# A minibinder against a TPR domain protein

A lone tyrosine, offering both an aromatic ring and a hydroxyl group, stood among the helices and loops of this site. The target was an ancillary SecYEG translocon subunit/cell division coordinator CpoB TPR domain-containing protein from unclassified Candidatus Tectomicrobia, and the binder was a 74-residue minibinder.

Target sequence: MARTIRQQIKQPDAFQTAGFQGMAWLQAHASHILLAGAAVLAAAGGAWGYGYWAAKNQEKASIAYMLAEEAKGPEEIEALRRTALQYPATRSGVMARLDLAGKLREGGQLPGAEQEYRIVLGSGAAVPMDKELAQRGLAAVLEAQGKCPEAVAIWREILARGSLISQEDLYLAVTSCQEKAGQPQEAAKTLEEFSQKFPRSPFLSEIHRERLDRLAKPAAKAAPASPAKPAK

Starting binder: DKKEELEEKKEKLLSMFVEIKILFKFLPIVMSGTSPSPKSEEKLRELTEEIIEGSEEFFELAEEFIELKKEVEE

Predicted complex (target, then binder):
């Protein structure tokens, strides 16, 4: 019994058998290894080809955007629309859509402007700055449509995230829209939050002056209030 | 060949110019705040760096374009 165990442990056939089993395993999996290698090469080739196409597409989009900006009046709007539709997955296509939305808003076509801003917000090609500009434009459209609760929600979202541009103007926009919506208690809360976050803001000094002017006005029940005249 | 290469460099220069223009459109927007936030200050630095780097790349390619144009016109 002991001799048999030692013979089994020392026999070269154990090493040779393990080596053959390892080689058989490699041969059995050779097709999977080759397929995996081919898949990696196909993915790399596809990524390279997509990268070349994307770069050329970006160049075409940038040229189309530049030409659209040079057009005038209704032709500019149509050229911006074509650029945005033709190159939606490019930065220049996103910029064309932002410009289009702005021109639709300025022209009073508020539903069309809203649609274009929302498309920018859903775009994978839009960077955070583009999305903040779209949010600000969308909120302005909603305010112009009298939809202040929705506009306030958007401005609050920018404030919660931290604006890439400025936060003081957002507080003023929220306050103004809340006053227009008949929510003066909510507007006062917004102004208090503003004063705590930006105690040295120049806008805060103007707001305090306007509040003092309103307190100094006679009690006007049904009469329209005149705008407060700023202190000189 | 060389004429085709010249046209490709021209198209690339035009697209780089547009990209730089977009950065310059953002610059006054980010600067418009009366009290800059930490995020807006970082964005301003990023924009400035992108403009500088993009301009350097643009002028390098513009030099290559000018040299190639001279070769084509000889």
């Amino acid at each position: 019994m002991a001799r048999t165990i030692r013979q089994q442990i020392k026999q070269p056939d154990a090493f040779q058998t393990a080596g053959f089993q390892g080689m058989a395993w490699l041969q059995a999996h050779a097709s999977h290894i080759l397929l995996a290698g081919a898949a990696v090469l196909a993915a790399a080739g596809g990524a390279w080809g997509y990268g070349y196409w994307a770069a050329k597409n970006q160049e075409k989009a940038s040229i189309a955007y530049m030409l659209a900006e040079e057009a005038k009046g209704p032709e500019e709007i149509e050229a911006l629309r074509r650029t945005a539709l033709q190159y939606p997955a490019t930065r220049s296509g996103v910029m064309a859509r932002l410009d289009l939305a702005g021109k639709l808003r300025e022209g009073g076509q508020l539903p069309g402007a809203e649609q274009e801003y929302r498309i920018v917000l859903g775009s994978g090609a839009a960077v955070p700055m583009d999305k903040e500009l779209a949010q600000r434009g969308l909120a302005a459209v909603l305010e112009a449509q009298g939809k202040c609760p929705e506009a306030v929600a958007i401005w609050r979202e920018i404030l919660a995230r931290g604006s890439l541009i400025s936060q003081e103007d957002l507080y003023l926009a929220v306050t103004s829209c809340q006053e227009k919506a008949g929510q003066p208690q909510e507007a006062a809360k917004t102004l208090e939050e503003f004063s705590q976050k930006f105690p040295r803001s120049p806008f805060l000094s103007e707001i305090h002056r306007e509040r003092l002017d309103r307190l100094a006005k006679p009690a006007a029940k049904a009469a329209p209030a005149s705008p407060a005249k700023p202190a000189k | 060949d060389k004429k085709e290469e010249l046209e490709e460099k021209k198209e690339k220069l035009l697209s780089m110019f547009v990209e730089i223009k977009i950065l310059f459109k953002f610059l006054p927007i980010v600067m418009s705040g009366t009290s800059p936030s930490p995020k807006s200050e970082e964005k301003l630095r990023e924009l400035t760096e992108e403009i500088i780097e993009g301009s350097e790349e643009f002028f390098e390619l513009a030099e290559e374009f000018i040299e190639l144009k001279k070769e084509v016109e000889e």

Every structure and binding outcome here came from computation, not experiment. Each variant made one or more swaps in the binder and was compared with the running best, which changed only when a variant improved on it.

## The binder's helices and connecting loop

The first variant changed glutamate 11 to glutamine in the first helix. The starting binder could not be placed reliably on the target, so its contacts were unknown. The swap made predicted binding about the same and was set aside, although Gln11 rested against target Ile63.

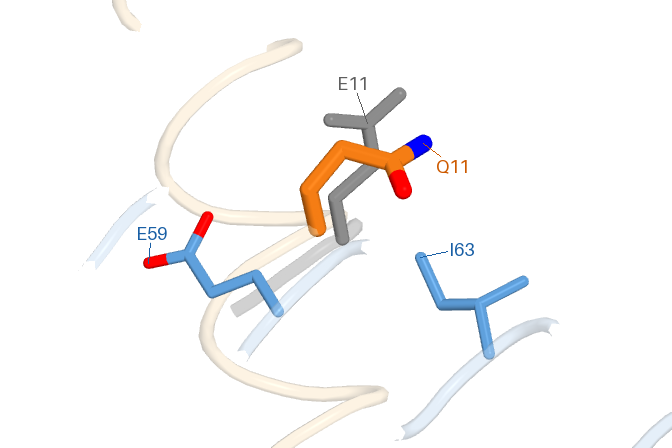
Glutamate 11 to glutamine, with the old side chain gray, the new one orange, and target Glu59 and Ile63 blue. The close-ups each come from a single predicted structure, whose polar contacts are dashed; the description keeps to bonds found in a majority of the models.

The next variant combined lysine 12 to leucine and serine 15 to aspartate in the first helix with lysine 43 to methionine in the second. With these applied, modelled binding was reduced. The binder's placement remained uncertain, leaving no contacts to explain why.

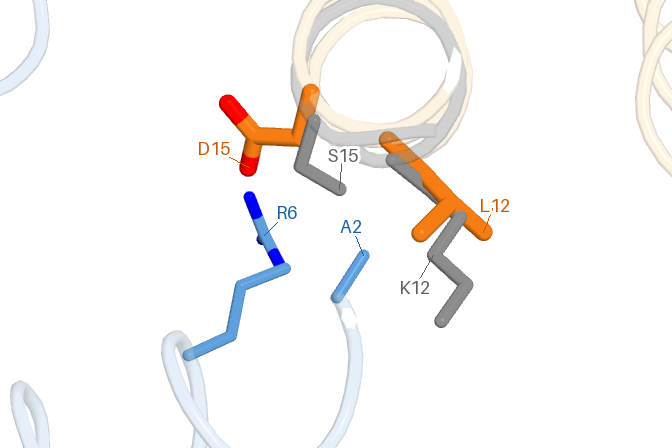
Serine 15 to aspartate and lysine 12 to leucine near target Ala2 and Arg6, with the old binder overlaid on the new pose.

Valine 18 to leucine in the first helix, threonine 34 to phenylalanine in the loop and lysine 43 to phenylalanine were examined together. Predicted binding was diminished. All added hydrophobic bulk, but no dependable arrangement emerged.

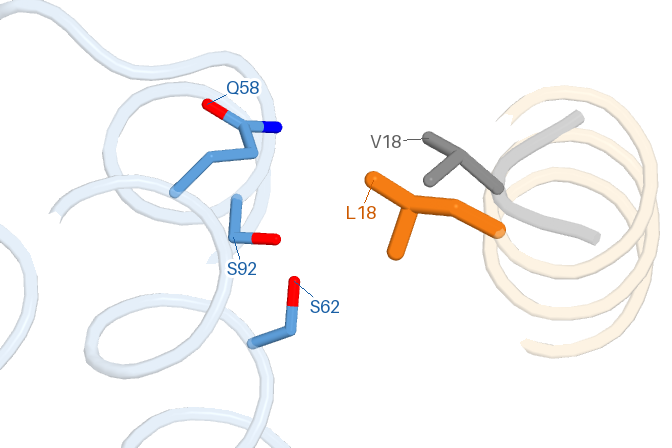
Valine 18 to leucine near target Gln58, Ser62 and Ser92, with the old binder overlaid on the new pose.

Glutamate 19 to aspartate shortened an acidic side chain in the first helix. In the model, this appeared to leave the binder worse at binding, again without trustworthy contacts to interpret.

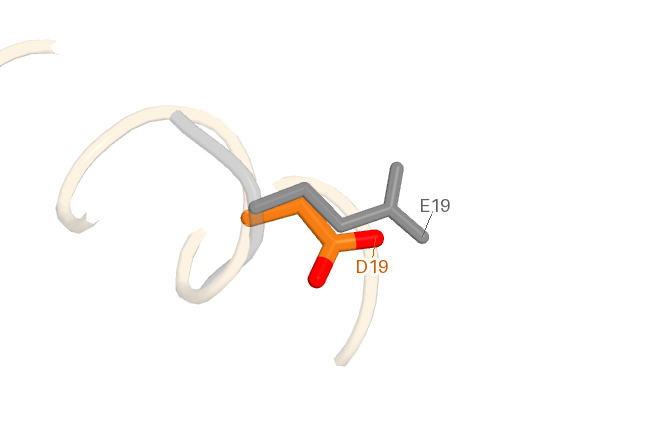
Glutamate 19 to aspartate, with the old binder overlaid on the new pose and no target residue close enough to draw.

Serine 35 to alanine removed a hydroxyl from the loop. Against the running best, the computed outcome was flat. Placement was still unresolved, and the starting sequence stayed.

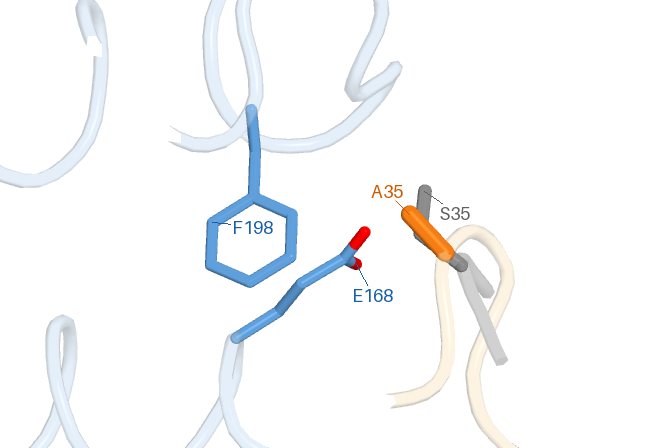
Serine 35 to alanine near target Glu168 and Phe198.

Lysine 43 to asparagine put a short, neutral amide in the second helix. The variant was predicted to enhance affinity and became the running best. The binder now had a defined position, with Asn43 lying against target Leu164 and hydrogen bonding to its backbone. An amide plausibly suited this loop, since loops often leave backbone groups free. The methionine and phenylalanine tried earlier lacked that chemistry, though both had come with other swaps.

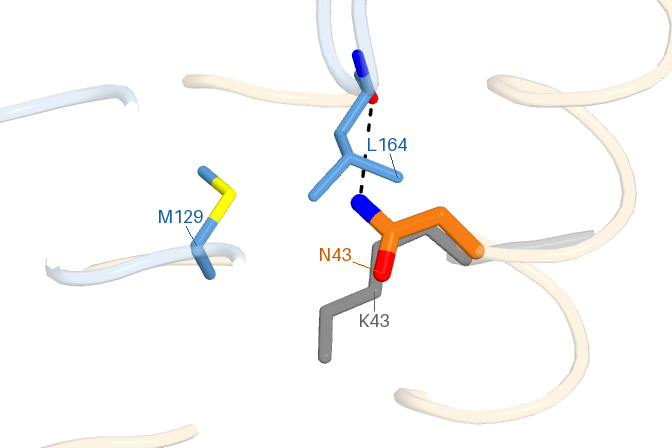
Lysine 43 to asparagine near target Met129 and Leu164.

## The first helix and the target's helical face

Glutamate 8 to tyrosine, lysine 25 to arginine and phenylalanine 26 to methionine came together in the first helix. Glu8 had grazed target Lys56. Lys25 had hydrogen bonded to target Tyr65 and formed salt bridges with Glu69 and Asp99, while Phe26 lay against target Met95, Met129 and Leu133. The swaps made predicted binding much weaker, and the defined position was lost. Arginine may have fitted the polar cluster poorly, or methionine may have packed less well than the ring, but no swap was tested alone.

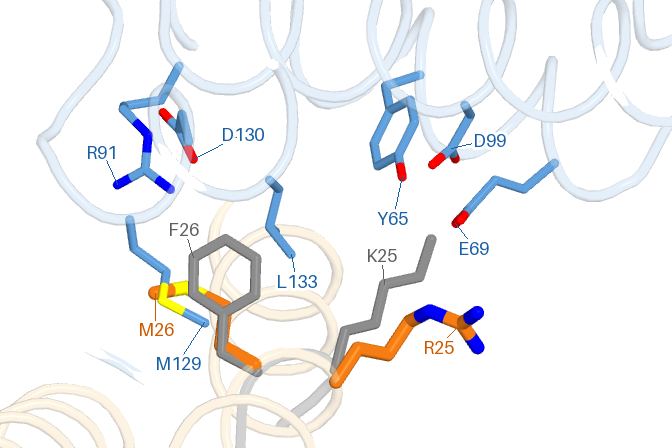
Phenylalanine 26 to methionine and lysine 25 to arginine, overlaid on the earlier pose near target Tyr65, Glu69, Asp99, Met129 and Leu133.

Serine 15 to alanine altered a residue that had touched target Glu59 and hydrogen bonded to Ser62. With it applied, modelled binding was roughly maintained, and serine stayed. Ala15 still touched Glu59, suggesting that the hydrogen bond contributed little.

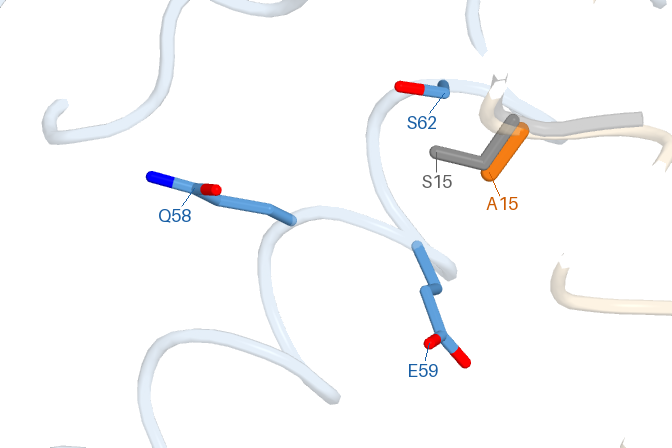
Serine 15 to alanine near target Gln58, Glu59 and Ser62.

Isoleucine 22 to methionine was examined next, at a position nestled against target Tyr65 and Met95. Predicted binding was greatly diminished, and no reliable placement survived. Because both side chains are hydrophobic, the branched, less flexible shape of isoleucine probably mattered.

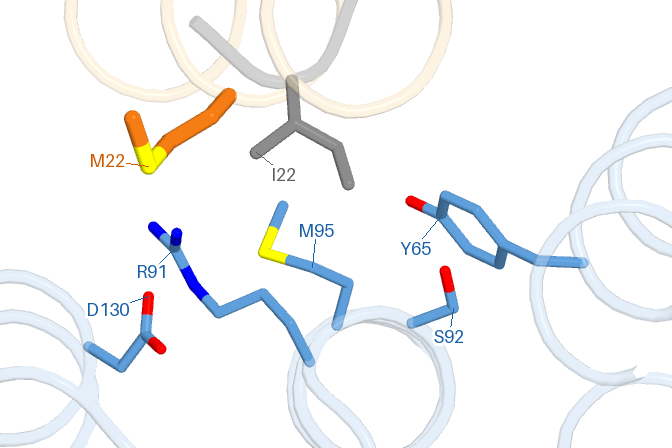
Isoleucine 22 to methionine near target Tyr65, Arg91, Ser92, Met95 and Asp130.

Glutamate 19 to aspartate returned, now in a binder whose Glu19 brushed target Gln58. In the model, it appeared to leave the binder far worse at binding, with no settled position. So faint an original contact did not explain so large a loss.

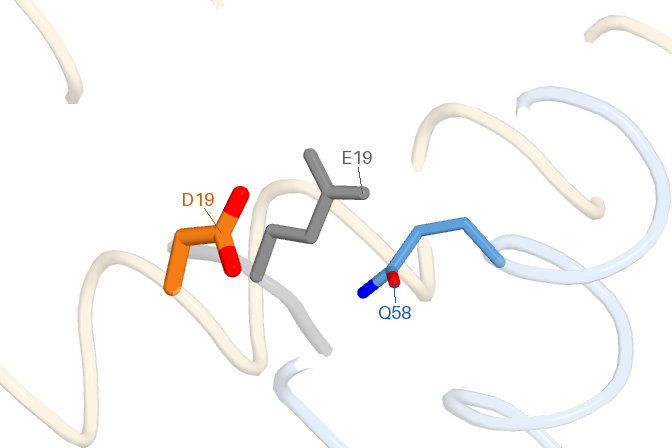
Glutamate 19 to aspartate near target Gln58.

Lysine 12 to histidine replaced a side chain that had leaned on target Glu59. The computed outcome was positive for binding, and His12 joined Asn43 in the running best. Histidine kept the packing and added a hydrogen bond to Glu59, perhaps because its ring held a donor more steadily than flexible lysine. Elsewhere, binder Ile29 lost contact with target Leu133.

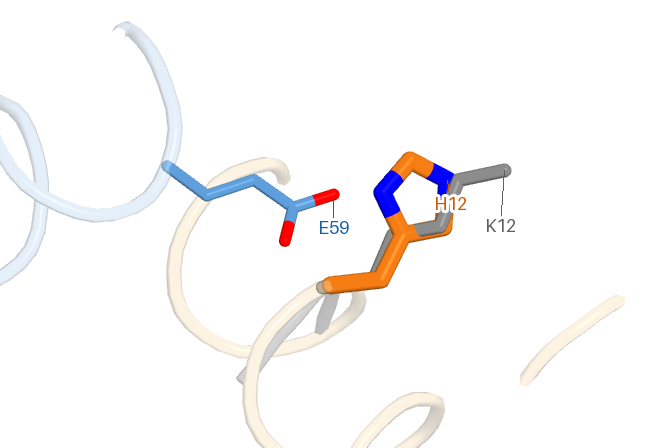
Lysine 12 to histidine near target Glu59.

Lysine 21 to asparagine changed a salt bridge partner of target Glu69. The variant was predicted to lower affinity sharply and could not be positioned with confidence. Asparagine probably lacked both the charge and the reach to engage that glutamate.

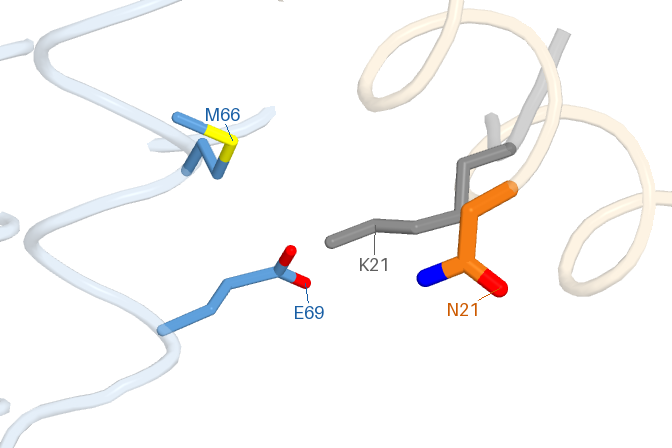
Lysine 21 to asparagine, overlaid on the earlier pose near target Met66 and Glu69.

## The target's loops and both binder helices

Lysine 39 to glycine removed a side chain from the second helix. Lys39 had lain against target Gly162 and Leu164 and hydrogen bonded to the backbone of Arg161, close to that arginine's positive charge. The swap made predicted binding weaker. Gly39 only skimmed target Ser163 and Leu164, although binder Ser40 gained a backbone hydrogen bond with Ser163. The lost contacts and glycine's low helix propensity probably outweighed any relief from charge repulsion.

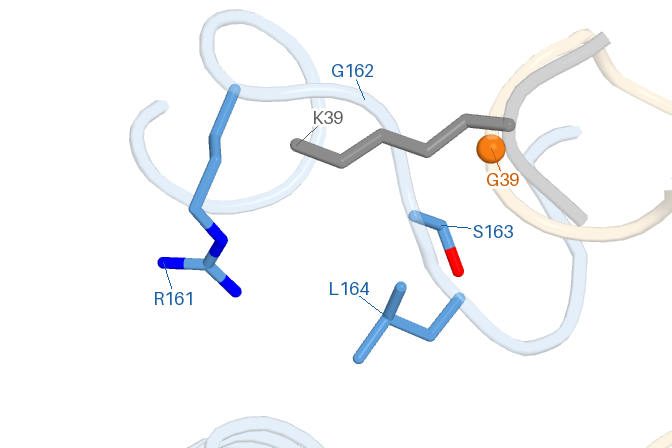
Lysine 39 to glycine near target Arg161, Gly162, Ser163 and Leu164.

Another variant joined glutamate 19 to lysine, isoleucine 22 to glutamate and serine 35 to aspartate. Glu19 had grazed target Ser62, Ile22 had rested on target Tyr65 and Met95, and Ser35 had touched target Phe198 and hydrogen bonded to Glu168. With these applied, modelled binding was greatly reduced and placement became uncertain. A charge in a hydrophobic patch and an acid beside Glu168 were both plausible causes, but their effects could not be separated.

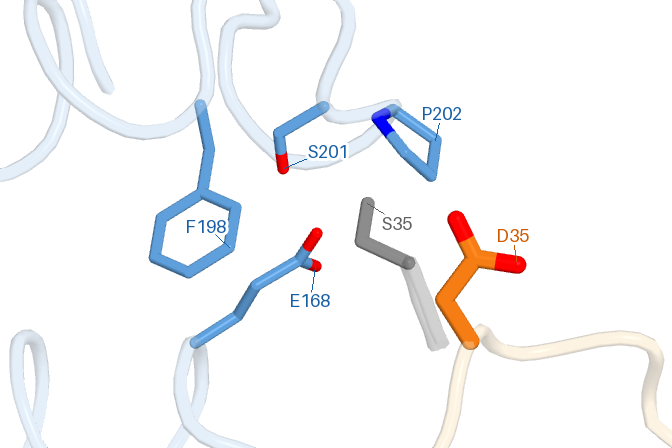
Serine 35 to aspartate, overlaid on the earlier pose near target Glu168, Phe198, Ser201 and Pro202.

Leucine 14 to tyrosine, valine 18 to histidine and lysine 39 to methionine were examined together. In the first helix, Leu14 had just reached target Ile63, and Val18 had sat against target Ser62, Tyr65 and Met66. Lys39 had held the target loop. Predicted binding was severely diminished, with no dependable pose. Histidine may have been too large and polar for valine's place, and methionine could not replace lysine's hydrogen bond, but the cause was not isolated.

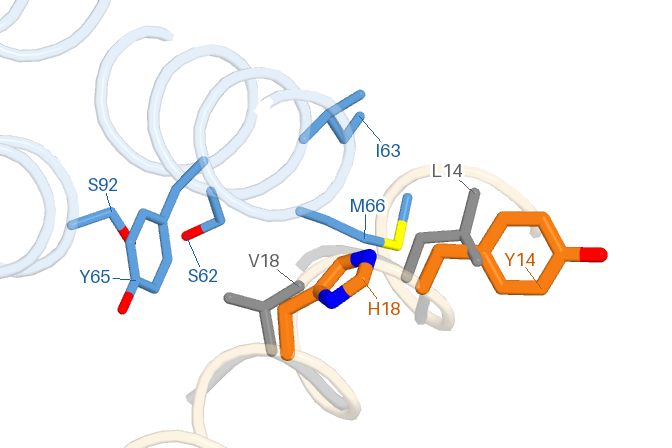
Valine 18 to histidine and leucine 14 to tyrosine, overlaid on the earlier pose near target Ser62, Ile63, Tyr65 and Met66.

Glutamate 8 to arginine, serine 15 to glutamine and lysine 39 to tyrosine altered residues that had, respectively, brushed target Lys56, touched Glu59 and bonded to the Arg161 backbone. In the model, these appeared to leave the binder much worse at binding, without a clear position. Repulsion from Lys56, crowding near Glu59 or a lost hold on the loop could each have contributed.

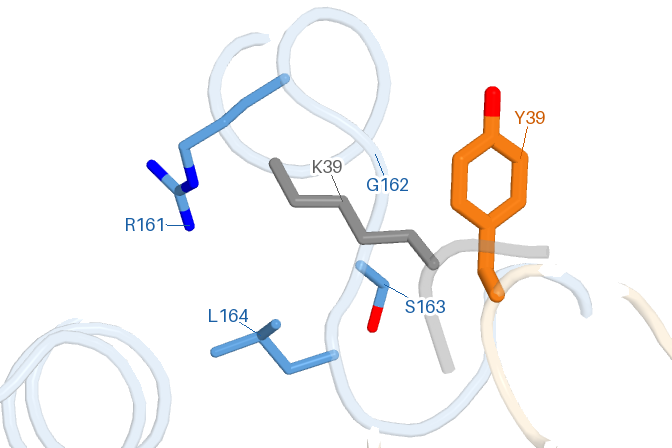
Lysine 39 to tyrosine, overlaid on the earlier pose near target Arg161, Gly162, Ser163 and Leu164.

Leucine 6 to alanine and glutamate 19 to glutamine in the first helix accompanied serine 40 to valine in the second. Leu6 had made no lasting contact, Glu19 had grazed target Ser62, and Ser40 had skimmed target Ser163, Leu164 and Ile165. The variant was predicted to enhance affinity, and all three swaps were kept.

Ala6 still had no steady partner, but Gln19 hydrogen bonded to target Ser62 and Ser92, and Val40 settled against target Leu164 and Ile165. Binder Ser15 regained its hydrogen bond to Ser62, and binder Lys39 added one to the backbone of target Gly162. Glutamine, with glutamate's reach but no charge, plausibly suited the serines, as valine did the hydrophobic loop residues. No single swap could take the credit.

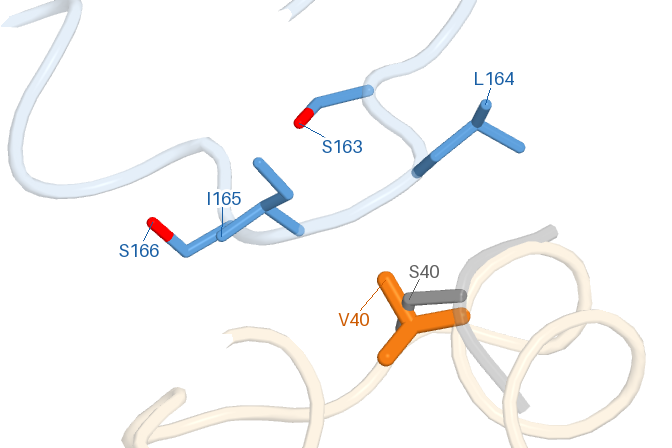
Serine 40 to valine near target Ser163, Leu164, Ile165 and Ser166.

## The whole interface

That variant was the overall best and was predicted to bind far better than the start. It carried leucine 6 to alanine, lysine 12 to histidine, glutamate 19 to glutamine, serine 40 to valine and lysine 43 to asparagine.

Final binder: DKKEEAEEKKEHLLSMFVQIKILFKFLPIVMSGTSPSPKVEENLRELTEEIIEGSEEFFELAEEFIELKKEVEE

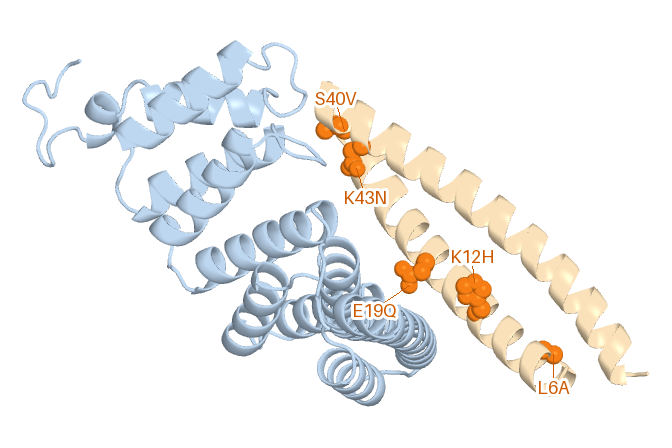
The final complex, with the target pale blue, the binder pale orange and the side chains changed from the start as orange spheres.

Along the target's helices, the predictions favored a hydrophobic strip of binder Val18, Ile22 and Phe26 across target Met66, Tyr65, Met95, Met129 and Leu133. Beside it, they favored long, positive side chains at binder positions 21 and 25 for the acidic patch of Glu69 and Asp99, and hydrogen bonding from histidine at 12 and probably glutamine at 19. Position 15 accepted either serine or alanine.

At the target's loops, they favored binder Asn43 and Lys39 as partners for the backbone, probably helped by a small hydrophobic residue at 40, while binder Thr34 and Ser35 offered hydrogen bonds to target Glu168. The clearest things to avoid were aspartate at 19, a short neutral residue at 21, methionine in place of branched isoleucine at 22, and glycine at 39. Combined swaps also cautioned, less conclusively, against acids at 22 or 35 and extra bulk at 15 or 18.